# Fitting an antibody to a carrier domain

The antibody covers a patch of helices and loops on a carrier domain-containing protein from Pseudomonadota. This surface runs from a pair of acidic side chains, across a glycine-rich loop, to a largely hydrophobic area edged by basic residues.

Target sequence: MGDTEISLATLWAELLNVDRVGRHDHFFELGGHSLLAVSLIGRLRQEGIDANVKALFEQPTLWEYAEITERMEMVL

Starting antibody variable domains: VH: QVQLQETGGGLVQPGASMKLSCKASGFSIGEHMIYWVRQRPGQGLEWVAWISSKESGTDYNDKVKGRATITRDTSSNTAYLQMSSLTSEDTAVYYCARGPGMLKYWGQGTTVTVSS VL: DIVLTQTPLTLPVSPGQRATISCRASQSLLIEDLYMLQWYQQKPGQPPKLLVYWADDLASGVPARFSGSGSGTDFTLTIHPVEPEDFATYFCQQSLNYGPTFGGGTKLEIK

Predicted complex (target, then binder):
């Protein structure tokens, strides 16, 4: 699990109130509804990642979303 | 060929309990969010409960909180809804459905009738 | 709770005509650029069948004569042309949170 996946797994676990998130776990199947997705996106944007909810709906597993967020990452 | 099949309905007396089963085939029930939704005679649809994938959470409609429990047994690929203290307002067809959010896959339903 | 109000309660139409069914939400269903609203068809003795998700995306296998539209709090399901197999009850459903609520239903009847 790469550094991006580990960071996302920690954030997902916090937002979803679960002990851990594995790389094949699905955000919405874990109980992550649309309002929690907005919270996730807000946290990612605070760290400079231009994320959106639609991308999470399209690639909702941890590893898939980690790859997307790596491509969206802003390097300053 | 995702399929869901409810069983366990029937005639029950007020104050009794019931346990409904939702058998899944074509997918692992532990990997998906499962909902129970009911429909009273001649009325619309009402969410009852959901259980998230990987045993991470459950939630219930306020009308059934305190007397309903949703569970899952991955070895039998089956989800369950237990309800106690049944009243005539619990008379409905009970469906299980696969989430999250939008409900593409539904079972055929099982009818619960609560009467004295 | 998010209340969904459907109109009309009963809609008589003839095959070949256009049917328009409305669903109004008690609050906005917008999440970024998506509206968290679904439409279902239900025939007697059968479970609901998903037709439309996110207000305007057609579910797989649903005929193109079905379409969804709307924004904010006001949504419509349109069937054109109505076919004999379309006479059924239609429900809207919100997925803004996972305590979903459903509209009261619109029964599409043969005129």
């Amino acid at each position: 699990m790469g550094d991006t996946e580990i960071s996302l797994a920690t954030l997902w676990a916090e937002l979803l109130n679960v002990d851990r998130v594995g790389r094949h776990d699905h955000f919405f199947e874990l109980g992550g509804h649309s309002l929690l997705a907005v919270s996730l996106i807000g946290r990612l944007r605070q760290e400079g990642i231009d994320a959106n909810v639609k991308a999470l709906f399209e690639q909702p597993t941890l590893w898939e979303y980690a790859e997307i967020t790596e491509r969206m990452e802003m390097v300053l | 060929q995702v399929q869901l099949q409810e069983t366990g309905g029937g005639l029950v007396q007020p104050g009794a309990s019931m346990k409904l089963s939702c058998k899944a085939s074509g997918f692992s029930i532990g990997e998906h969010m499962i909902y129970w939704v009911r429909q009273r005679p001649g009325q619309g649809l009402e969410w009852v409960a959901w259980i998230s994938s990987k045993e991470s959470g459950t939630d219930y409609n306020d009308k059934v909180k305190g007397r309903a429990t949703i569970t899952r047994d991955t070895s039998s690929n089956t989800a369950y809804l237990q309800m106690s203290s049944l009243t005539s307002e619990d008379t409905a067809v009970y469906y299980c459905a696969r989430g999250p959010g939008m409900l593409k896959y539904w079972g055929q339903g099982t009818t619960v009738t609560v009467s004295s | 709770d998010i209340v969904l109000t459907q109109t009309p309660l009963t809609l008589p139409v003839s095959p070949g005509q256009r049917a328009t069914i409305s669903c109004r939400a008690s609050q906005s269903l917008l999440i970024e650029d998506l509206y968290m609203l679904q439409w279902y068809q239900q025939k007697p003795g059968q479970p609901p069948k998903l037709l439309v998700y996110w207000a305007d995306d057609l579910a797989s296998g649903v005929p193109a004569r079905f379409s969804g539209s709307g924004s904010g709090t006001d949504f419509t399901l349109t069937i054109h042309p109505v076919e004999p197999e379309d006479f059924a009850t239609y429900f809207c459903q919100q997925s803004l949170n996972y305590g979903p609520t459903f509209g009261g239903g619109t029964k599409l009847e043969i005129k």

All structures and outcomes here come from prediction, and none from experiment. Numbering is sequential along each chain. Antibody residues are marked heavy-chain or light-chain, and unmarked residues belong to the target.

## Trial 1

The first swap is heavy-chain glutamate 55 to tyrosine, in CDR-H2, where the glutamate makes no consistent target contact. The variant scores above the starting design and is carried forward. The tyrosine lies against Val18, Arg20 and Leu30 and hydrogen-bonds to Asp25. This added packing probably outweighs the hydrogen bonds that nearby heavy-chain serines lose to the Leu30 backbone.

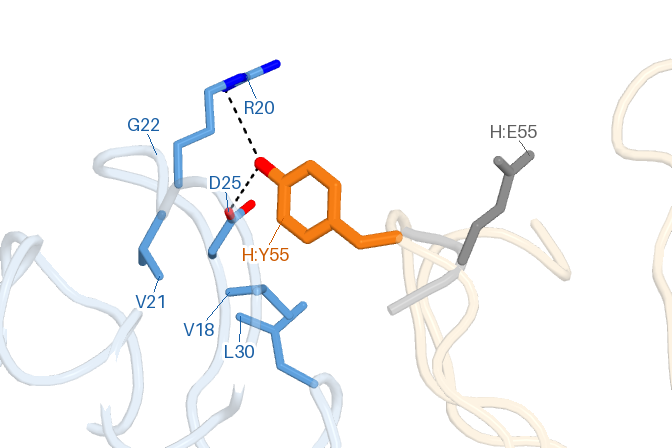
Heavy-chain glutamate 55 (gray) to tyrosine (orange), with target Val18, Arg20, Asp25 and Leu30 (blue). These views use one predicted model apiece and draw its polar contacts as dashes; a bond that most other predictions lack is treated as absent in the text.

## Trial 2

In CDR-L3, changing light-chain tyrosine 98 to asparagine removes a residue that touches Gly31, Gly32 and His33 and hydrogen-bonds to the Gly32 backbone. The calculation strongly favors the swap, and it stays. Asparagine bonds to the Gly31 backbone and still touches His33, while light-chain Leu96 gains a backbone-to-backbone bond with Leu35. A smaller side chain may let the loop settle closer, although heavy-chain Tyr55 loses its Asp25 bond.

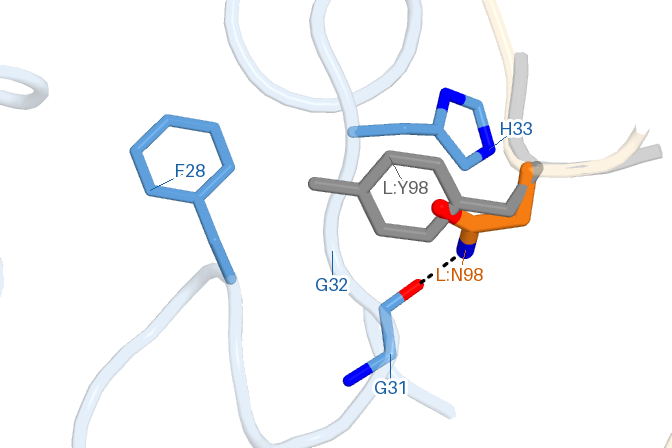
Light-chain tyrosine 98 to asparagine, with target Gly31, Gly32 and His33.

## Trial 3

Next comes light-chain leucine 96 to tyrosine. Besides its backbone bond, the leucine rests against Leu35. The variant scores far below the best design so far and is dropped. No reliable binding arrangement emerges, possibly because the ring is too bulky here.

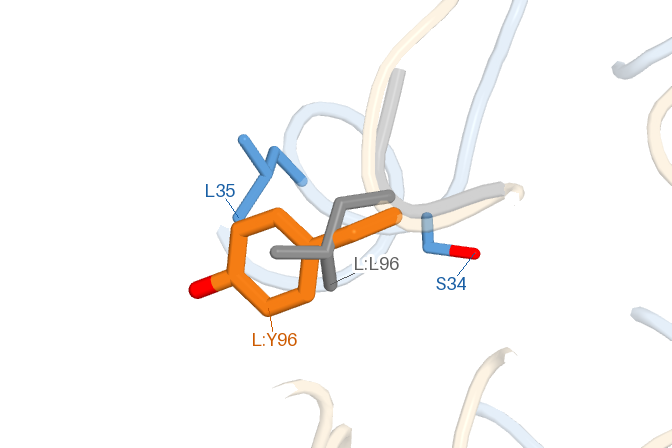
Light-chain leucine 96 to tyrosine, overlaid on the earlier pose beside target Ser34 and Leu35.

## Trial 4

Swapping light-chain leucine 96 to tryptophan alters the same Leu35 contact. This is expected to hurt greatly, so leucine remains. Again the antibody cannot be placed with confidence, which suggests little room for aromatics.

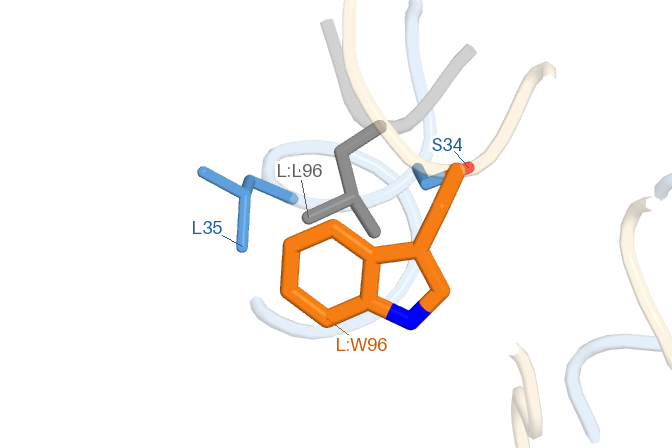
Light-chain leucine 96 to tryptophan, with target Ser34 and Leu35.

## Trial 5

This trial pairs heavy-chain tyrosine 55 to asparagine with light-chain asparagine 98 to leucine. The first position contacts Val18, Arg20 and Leu30, and the second Gly31 and His33. Strongly disfavored by the calculation, the pair is discarded. The modelled complex is too uncertain to interpret, but losing either the ring's packing or the asparagine's hydrogen bond could be responsible.

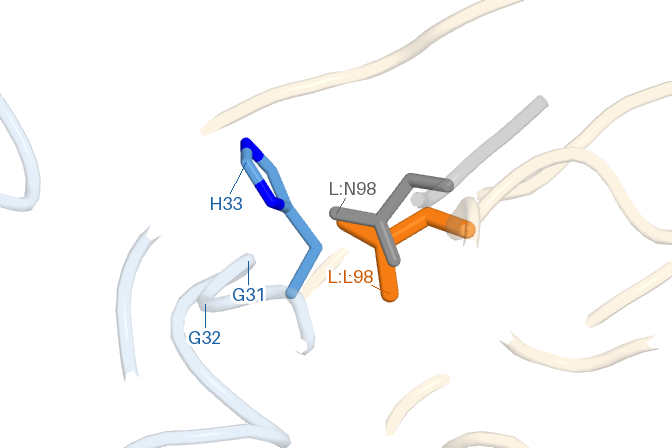
Light-chain asparagine 98 to leucine, with target Gly31, Gly32 and His33.

## Trial 6

Heavy-chain serine 52 to glutamine lengthens a side chain touching Leu30. The variant scores about level with the best design so far and is not adopted. Glutamine adds a hydrogen bond to the Leu30 backbone, but heavy-chain Tyr55 stops packing against Arg20, perhaps cancelling the gain.

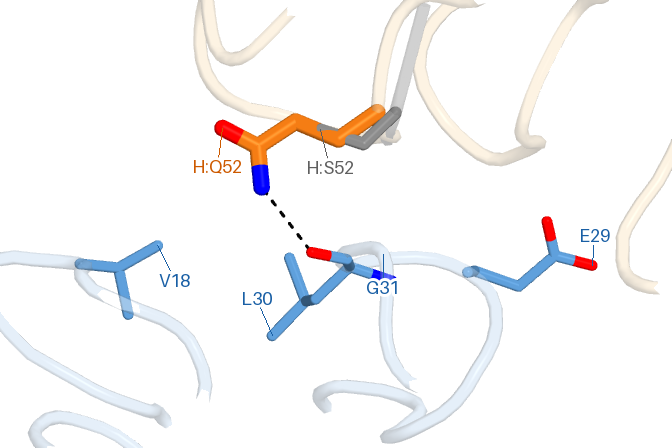
Heavy-chain serine 52 to glutamine, with target Glu29, Leu30 and Gly31.

## Trial 7

In CDR-L2, light-chain tryptophan 54 to tyrosine changes the ring lying against Phe57. The swap is expected to hurt, and tryptophan stays. Tyrosine only grazes Phe57, so the broader indole is probably needed to reach it.

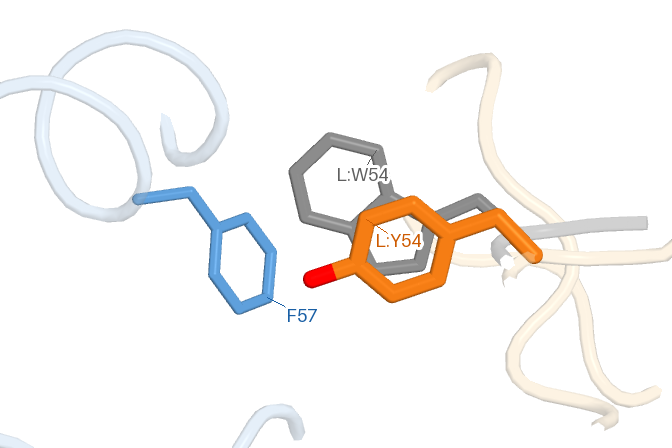
Light-chain tryptophan 54 to tyrosine, with target Phe57.

## Trial 8

Two neighbors change together: heavy-chain serine 52 to threonine and heavy-chain serine 53 to alanine. The first serine touches Leu30, and the second touches and hydrogen-bonds to Glu29. The calculation favors the pair, and both are kept. Threonine still meets Leu30, while alanine gives up the hydroxyl's bond but retains the packing and backbone-to-backbone bond with Glu29. These contacts do not explain the gain, and neither swap can be credited alone.

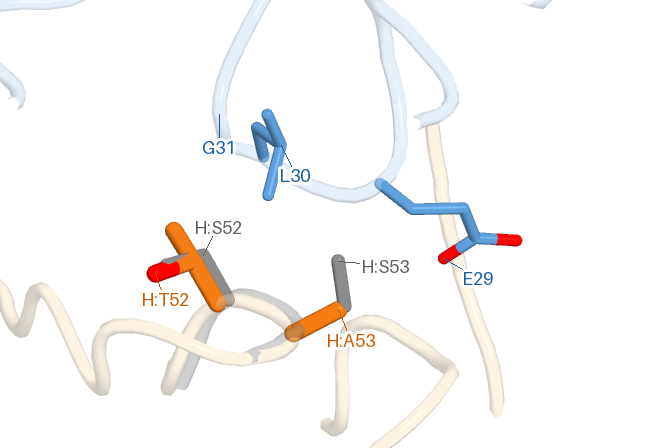
Heavy-chain serine 52 to threonine and serine 53 to alanine, with target Glu29 and Leu30.

## Trial 9

Heavy-chain threonine 52 to serine, beside Leu30, accompanies light-chain isoleucine 31 to valine in CDR-L1. The isoleucine contacts Ser34, Val38 and Val53. The result scores below the best design so far and is set aside. Serine keeps Leu30, but valine loses Val38. Reduced packing may outweigh a salt bridge gained between light-chain Glu32 and Arg45.

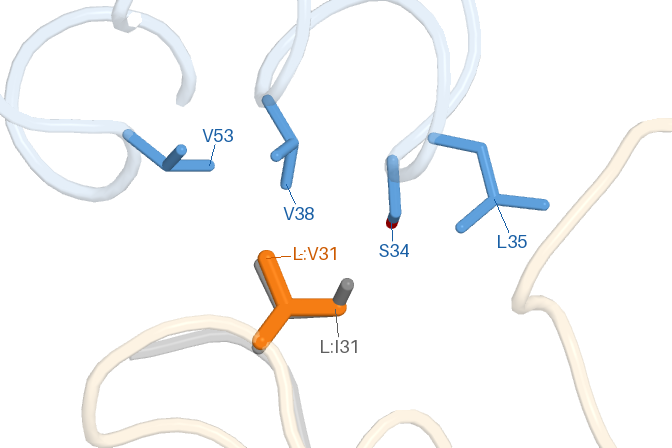
Light-chain isoleucine 31 to valine, with target Ser34, Val38 and Val53.

## Trial 10

Light-chain isoleucine 31 to valine now comes with light-chain asparagine 98 to threonine, replacing the residue bonded to Gly31 and touching His33. Together they are expected to hurt substantially, and neither is kept. Valine holds Ser34, Val38 and Val53 this time. Threonine touches His33 but lacks the Gly31 bond, and light-chain Asn97 loses His33, suggesting a disturbed CDR-L3.

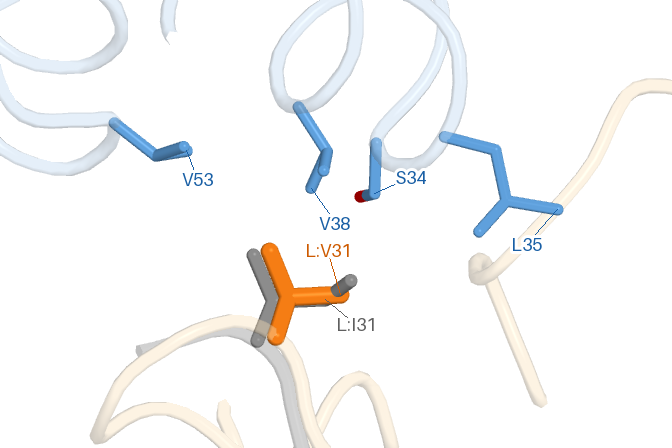
Light-chain isoleucine 31 to valine, beside target Ser34, Leu35, Val38 and Val53.

## Trial 11

Light-chain leucine 96 to methionine revisits the Leu35 contact. The calculation shows no clear preference, so leucine stays. Methionine preserves both the packing and the backbone bond, probably because a flexible chain fits where rigid rings do not.

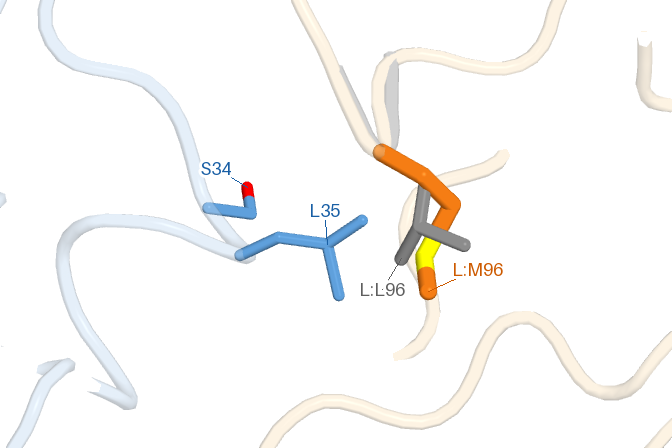
Light-chain leucine 96 to methionine, with target Ser34 and Leu35.

## Trial 12

The swaps are heavy-chain glycine 57 to lysine and, in CDR-H3, heavy-chain proline 100 to isoleucine. The glycine has no stable contact, while the proline meets Phe28 and Glu29. The variant scores above the best design so far and replaces it.

Lysine hydrogen-bonds to the Asn17 backbone, and isoleucine keeps the proline's partners. Among other shifts, light-chain Glu32 gains the Arg45 salt bridge and light-chain Leu34 loses Phe57. Either the reach to Asn17 or the branched hydrophobic side chain could supply the benefit.

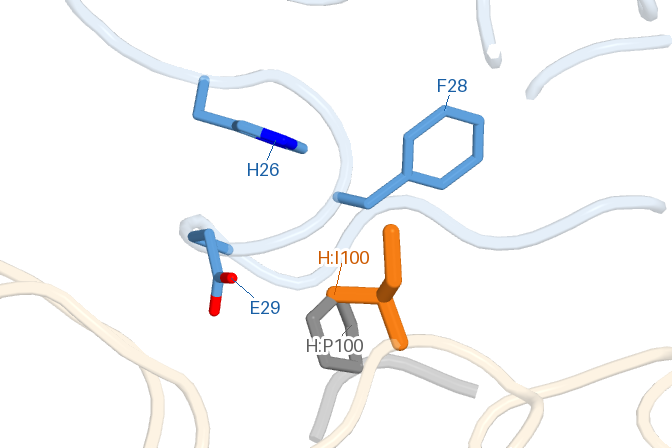
Heavy-chain proline 100 to isoleucine, with target His26, Phe28 and Glu29.

## Trial 13

Light-chain alanine 59 to glutamate is combined with light-chain asparagine 97 to glycine. Only the asparagine has a steady partner, His33. The pair is disfavored by the calculation and dropped. Glutamate finds no lasting contact, glycine merely brushes His33 and Leu35, and the Arg45 salt bridge disappears. Lost packing and a looser CDR-L3 are plausible causes.

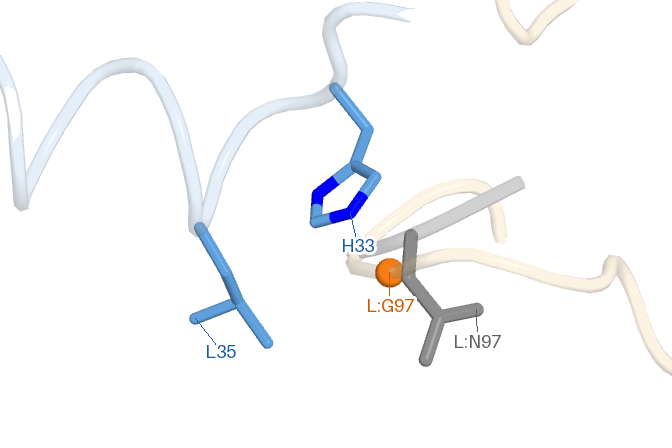
Light-chain asparagine 97 to glycine, with target His33 and Leu35.

## Trial 14

Heavy-chain isoleucine 100 to arginine changes the contact with Phe28 and Glu29, while light-chain serine 95 to histidine replaces a residue that skims Ser34. The variant scores far below the best design so far and is discarded. Yet arginine touches Phe28, hydrogen-bonds to His26 and forms a salt bridge with Glu29, and the new histidine's backbone bonds to Ser34. The contacts leave the loss unexplained, though burying polar groups may be costly.

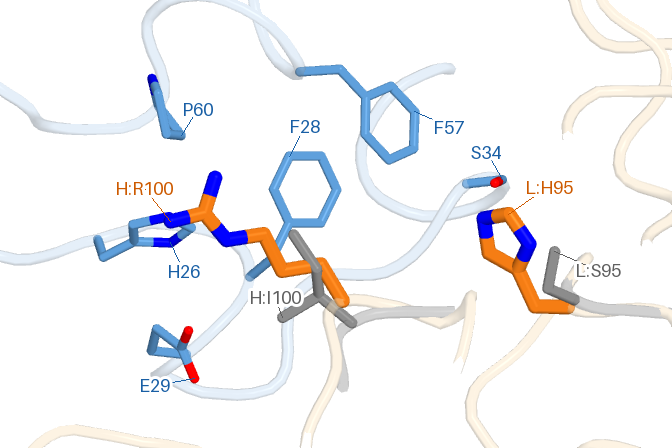
Heavy-chain isoleucine 100 to arginine and light-chain serine 95 to histidine, with target His26, Phe28, Glu29 and Ser34.

## Trial 15

Light-chain isoleucine 31 to phenylalanine enlarges the side chain touching Ser34, Val38 and Val53. The calculation heavily disfavors it, and isoleucine remains. The ring adds Ala37 and Phe57 as partners, but light-chain Glu32 loses its Asn52 contact and Val53 backbone bond. The extra bulk may displace this neighbor.

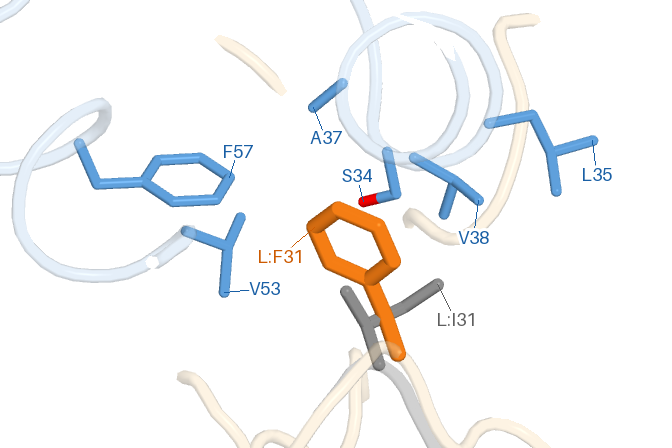
Light-chain isoleucine 31 to phenylalanine, with target Ala37, Val38, Val53 and Phe57.

## Trial 16

Heavy-chain threonine 52 to serine is tried alone, with threonine now touching Leu30 and Gly31. It is expected to make little difference, and threonine stays. Serine keeps only Leu30 while heavy-chain Tyr55 regains packing against Arg20, so the methyl group appears dispensable.

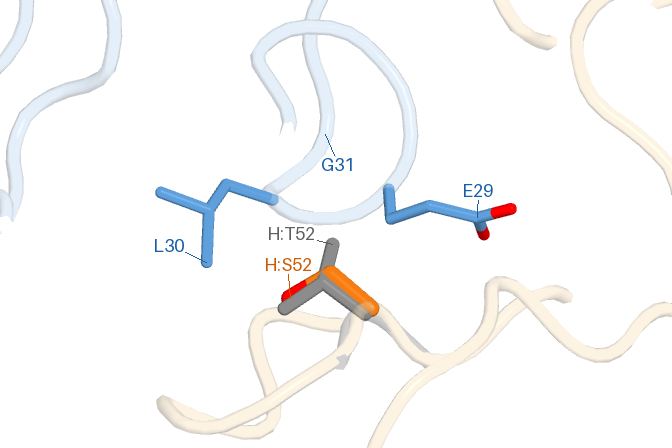
Heavy-chain threonine 52 to serine, with target Leu30 and Gly31.

## Trial 17

Heavy-chain threonine 52 to isoleucine, at that same contact, joins light-chain glutamate 32 to leucine. The glutamate pairs with Arg45, touches Asn52 and Val53, and bonds to the Val53 backbone. The combination is expected to hurt severely and is dropped.

Leucine touches Ile41 and Val53 but supplies neither polar link. Isoleucine keeps Leu30, while neighboring heavy-chain Ala53 loses its hold on Glu29. Either disruption could account for the result.

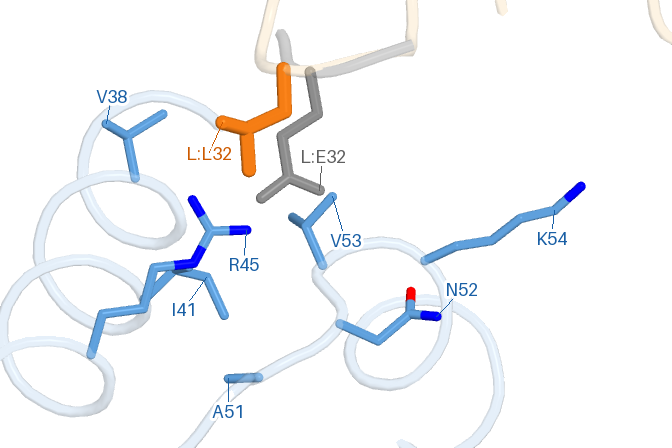
Light-chain glutamate 32 to leucine, with target Ile41, Arg45, Asn52 and Val53.

## Trial 18

Light-chain isoleucine 31 to valine, on its own, shortens the side chain meeting Ser34, Val38 and Val53. It scores about even with the best design so far and is not adopted. Valine loses Val38, apparently at little cost. This points toward light-chain Thr98 as the problem in trial 10, although the surrounding design has since changed.

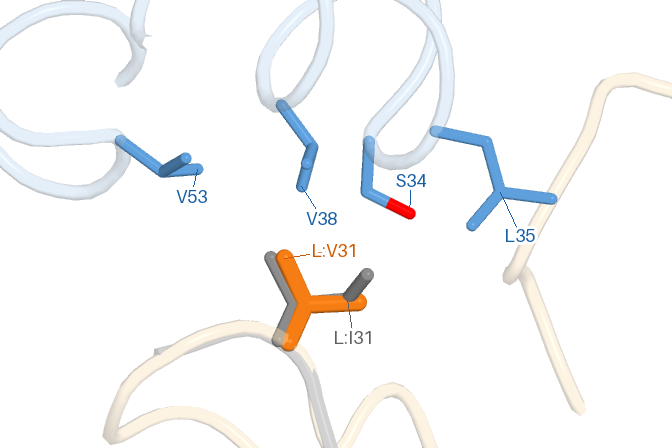
Light-chain isoleucine 31 to valine, near target Ser34, Val38 and Val53.

## The resulting design

The overall best comes from trial 12 and scores far above the start, with a confidently predicted interface. It carries heavy-chain Thr52, Ala53, Tyr55, Lys57 and Ile100, plus light-chain Asn98.

Final sequences: VH: QVQLQETGGGLVQPGASMKLSCKASGFSIGEHMIYWVRQRPGQGLEWVAWITAKYSKTDYNDKVKGRATITRDTSSNTAYLQMSSLTSEDTAVYYCARGIGMLKYWGQGTTVTVSS VL: DIVLTQTPLTLPVSPGQRATISCRASQSLLIEDLYMLQWYQQKPGQPPKLLVYWADDLASGVPARFSGSGSGTDFTLTIHPVEPEDFATYFCQQSLNNGPTFGGGTKLEIK

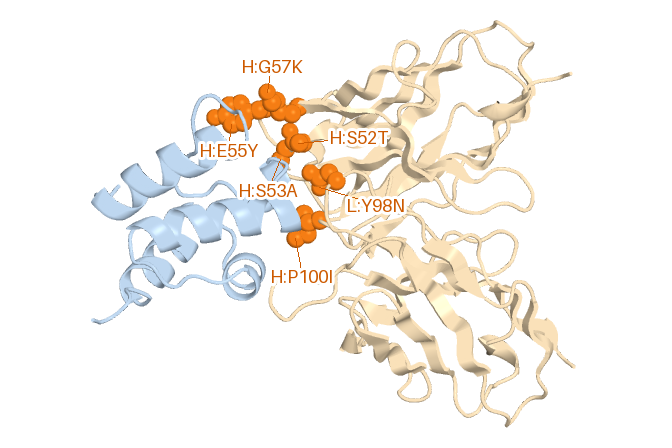
The final complex, with the target pale blue, the antibody pale orange and changed side chains as orange spheres.

## What the predictions favor

On the heavy chain, the predictions favor an aromatic ring at position 55 against Val18 and Leu30, and are compatible with small residues at 52 and 53 that preserve the backbone bond to Glu29. Heavy-chain His32 and Met33 also hold Glu29, and heavy-chain Lys54 pairs with Asp25, though none of these is varied. Heavy-chain Lys57, reaching Asn17, and heavy-chain Ile100, against Phe28, are favored as a pair.

On the light chain, they favor a compact amide at 98 bonding to the Gly31 backbone, leucine or methionine at 96 against Leu35, and tryptophan at 54 against Phe57. Light-chain position 31 suits a branched aliphatic residue. Paired swaps suggest keeping light-chain Glu32 for Arg45 and light-chain Asn97 for His33.

The predictions argue against aromatics at light-chain positions 31 and 96, and against assuming that swaps tolerated separately are tolerated together. Added contacts alone are a poor guide, since this surface appears to prefer side chains that fit without disturbing the hydrogen bonds to its backbone.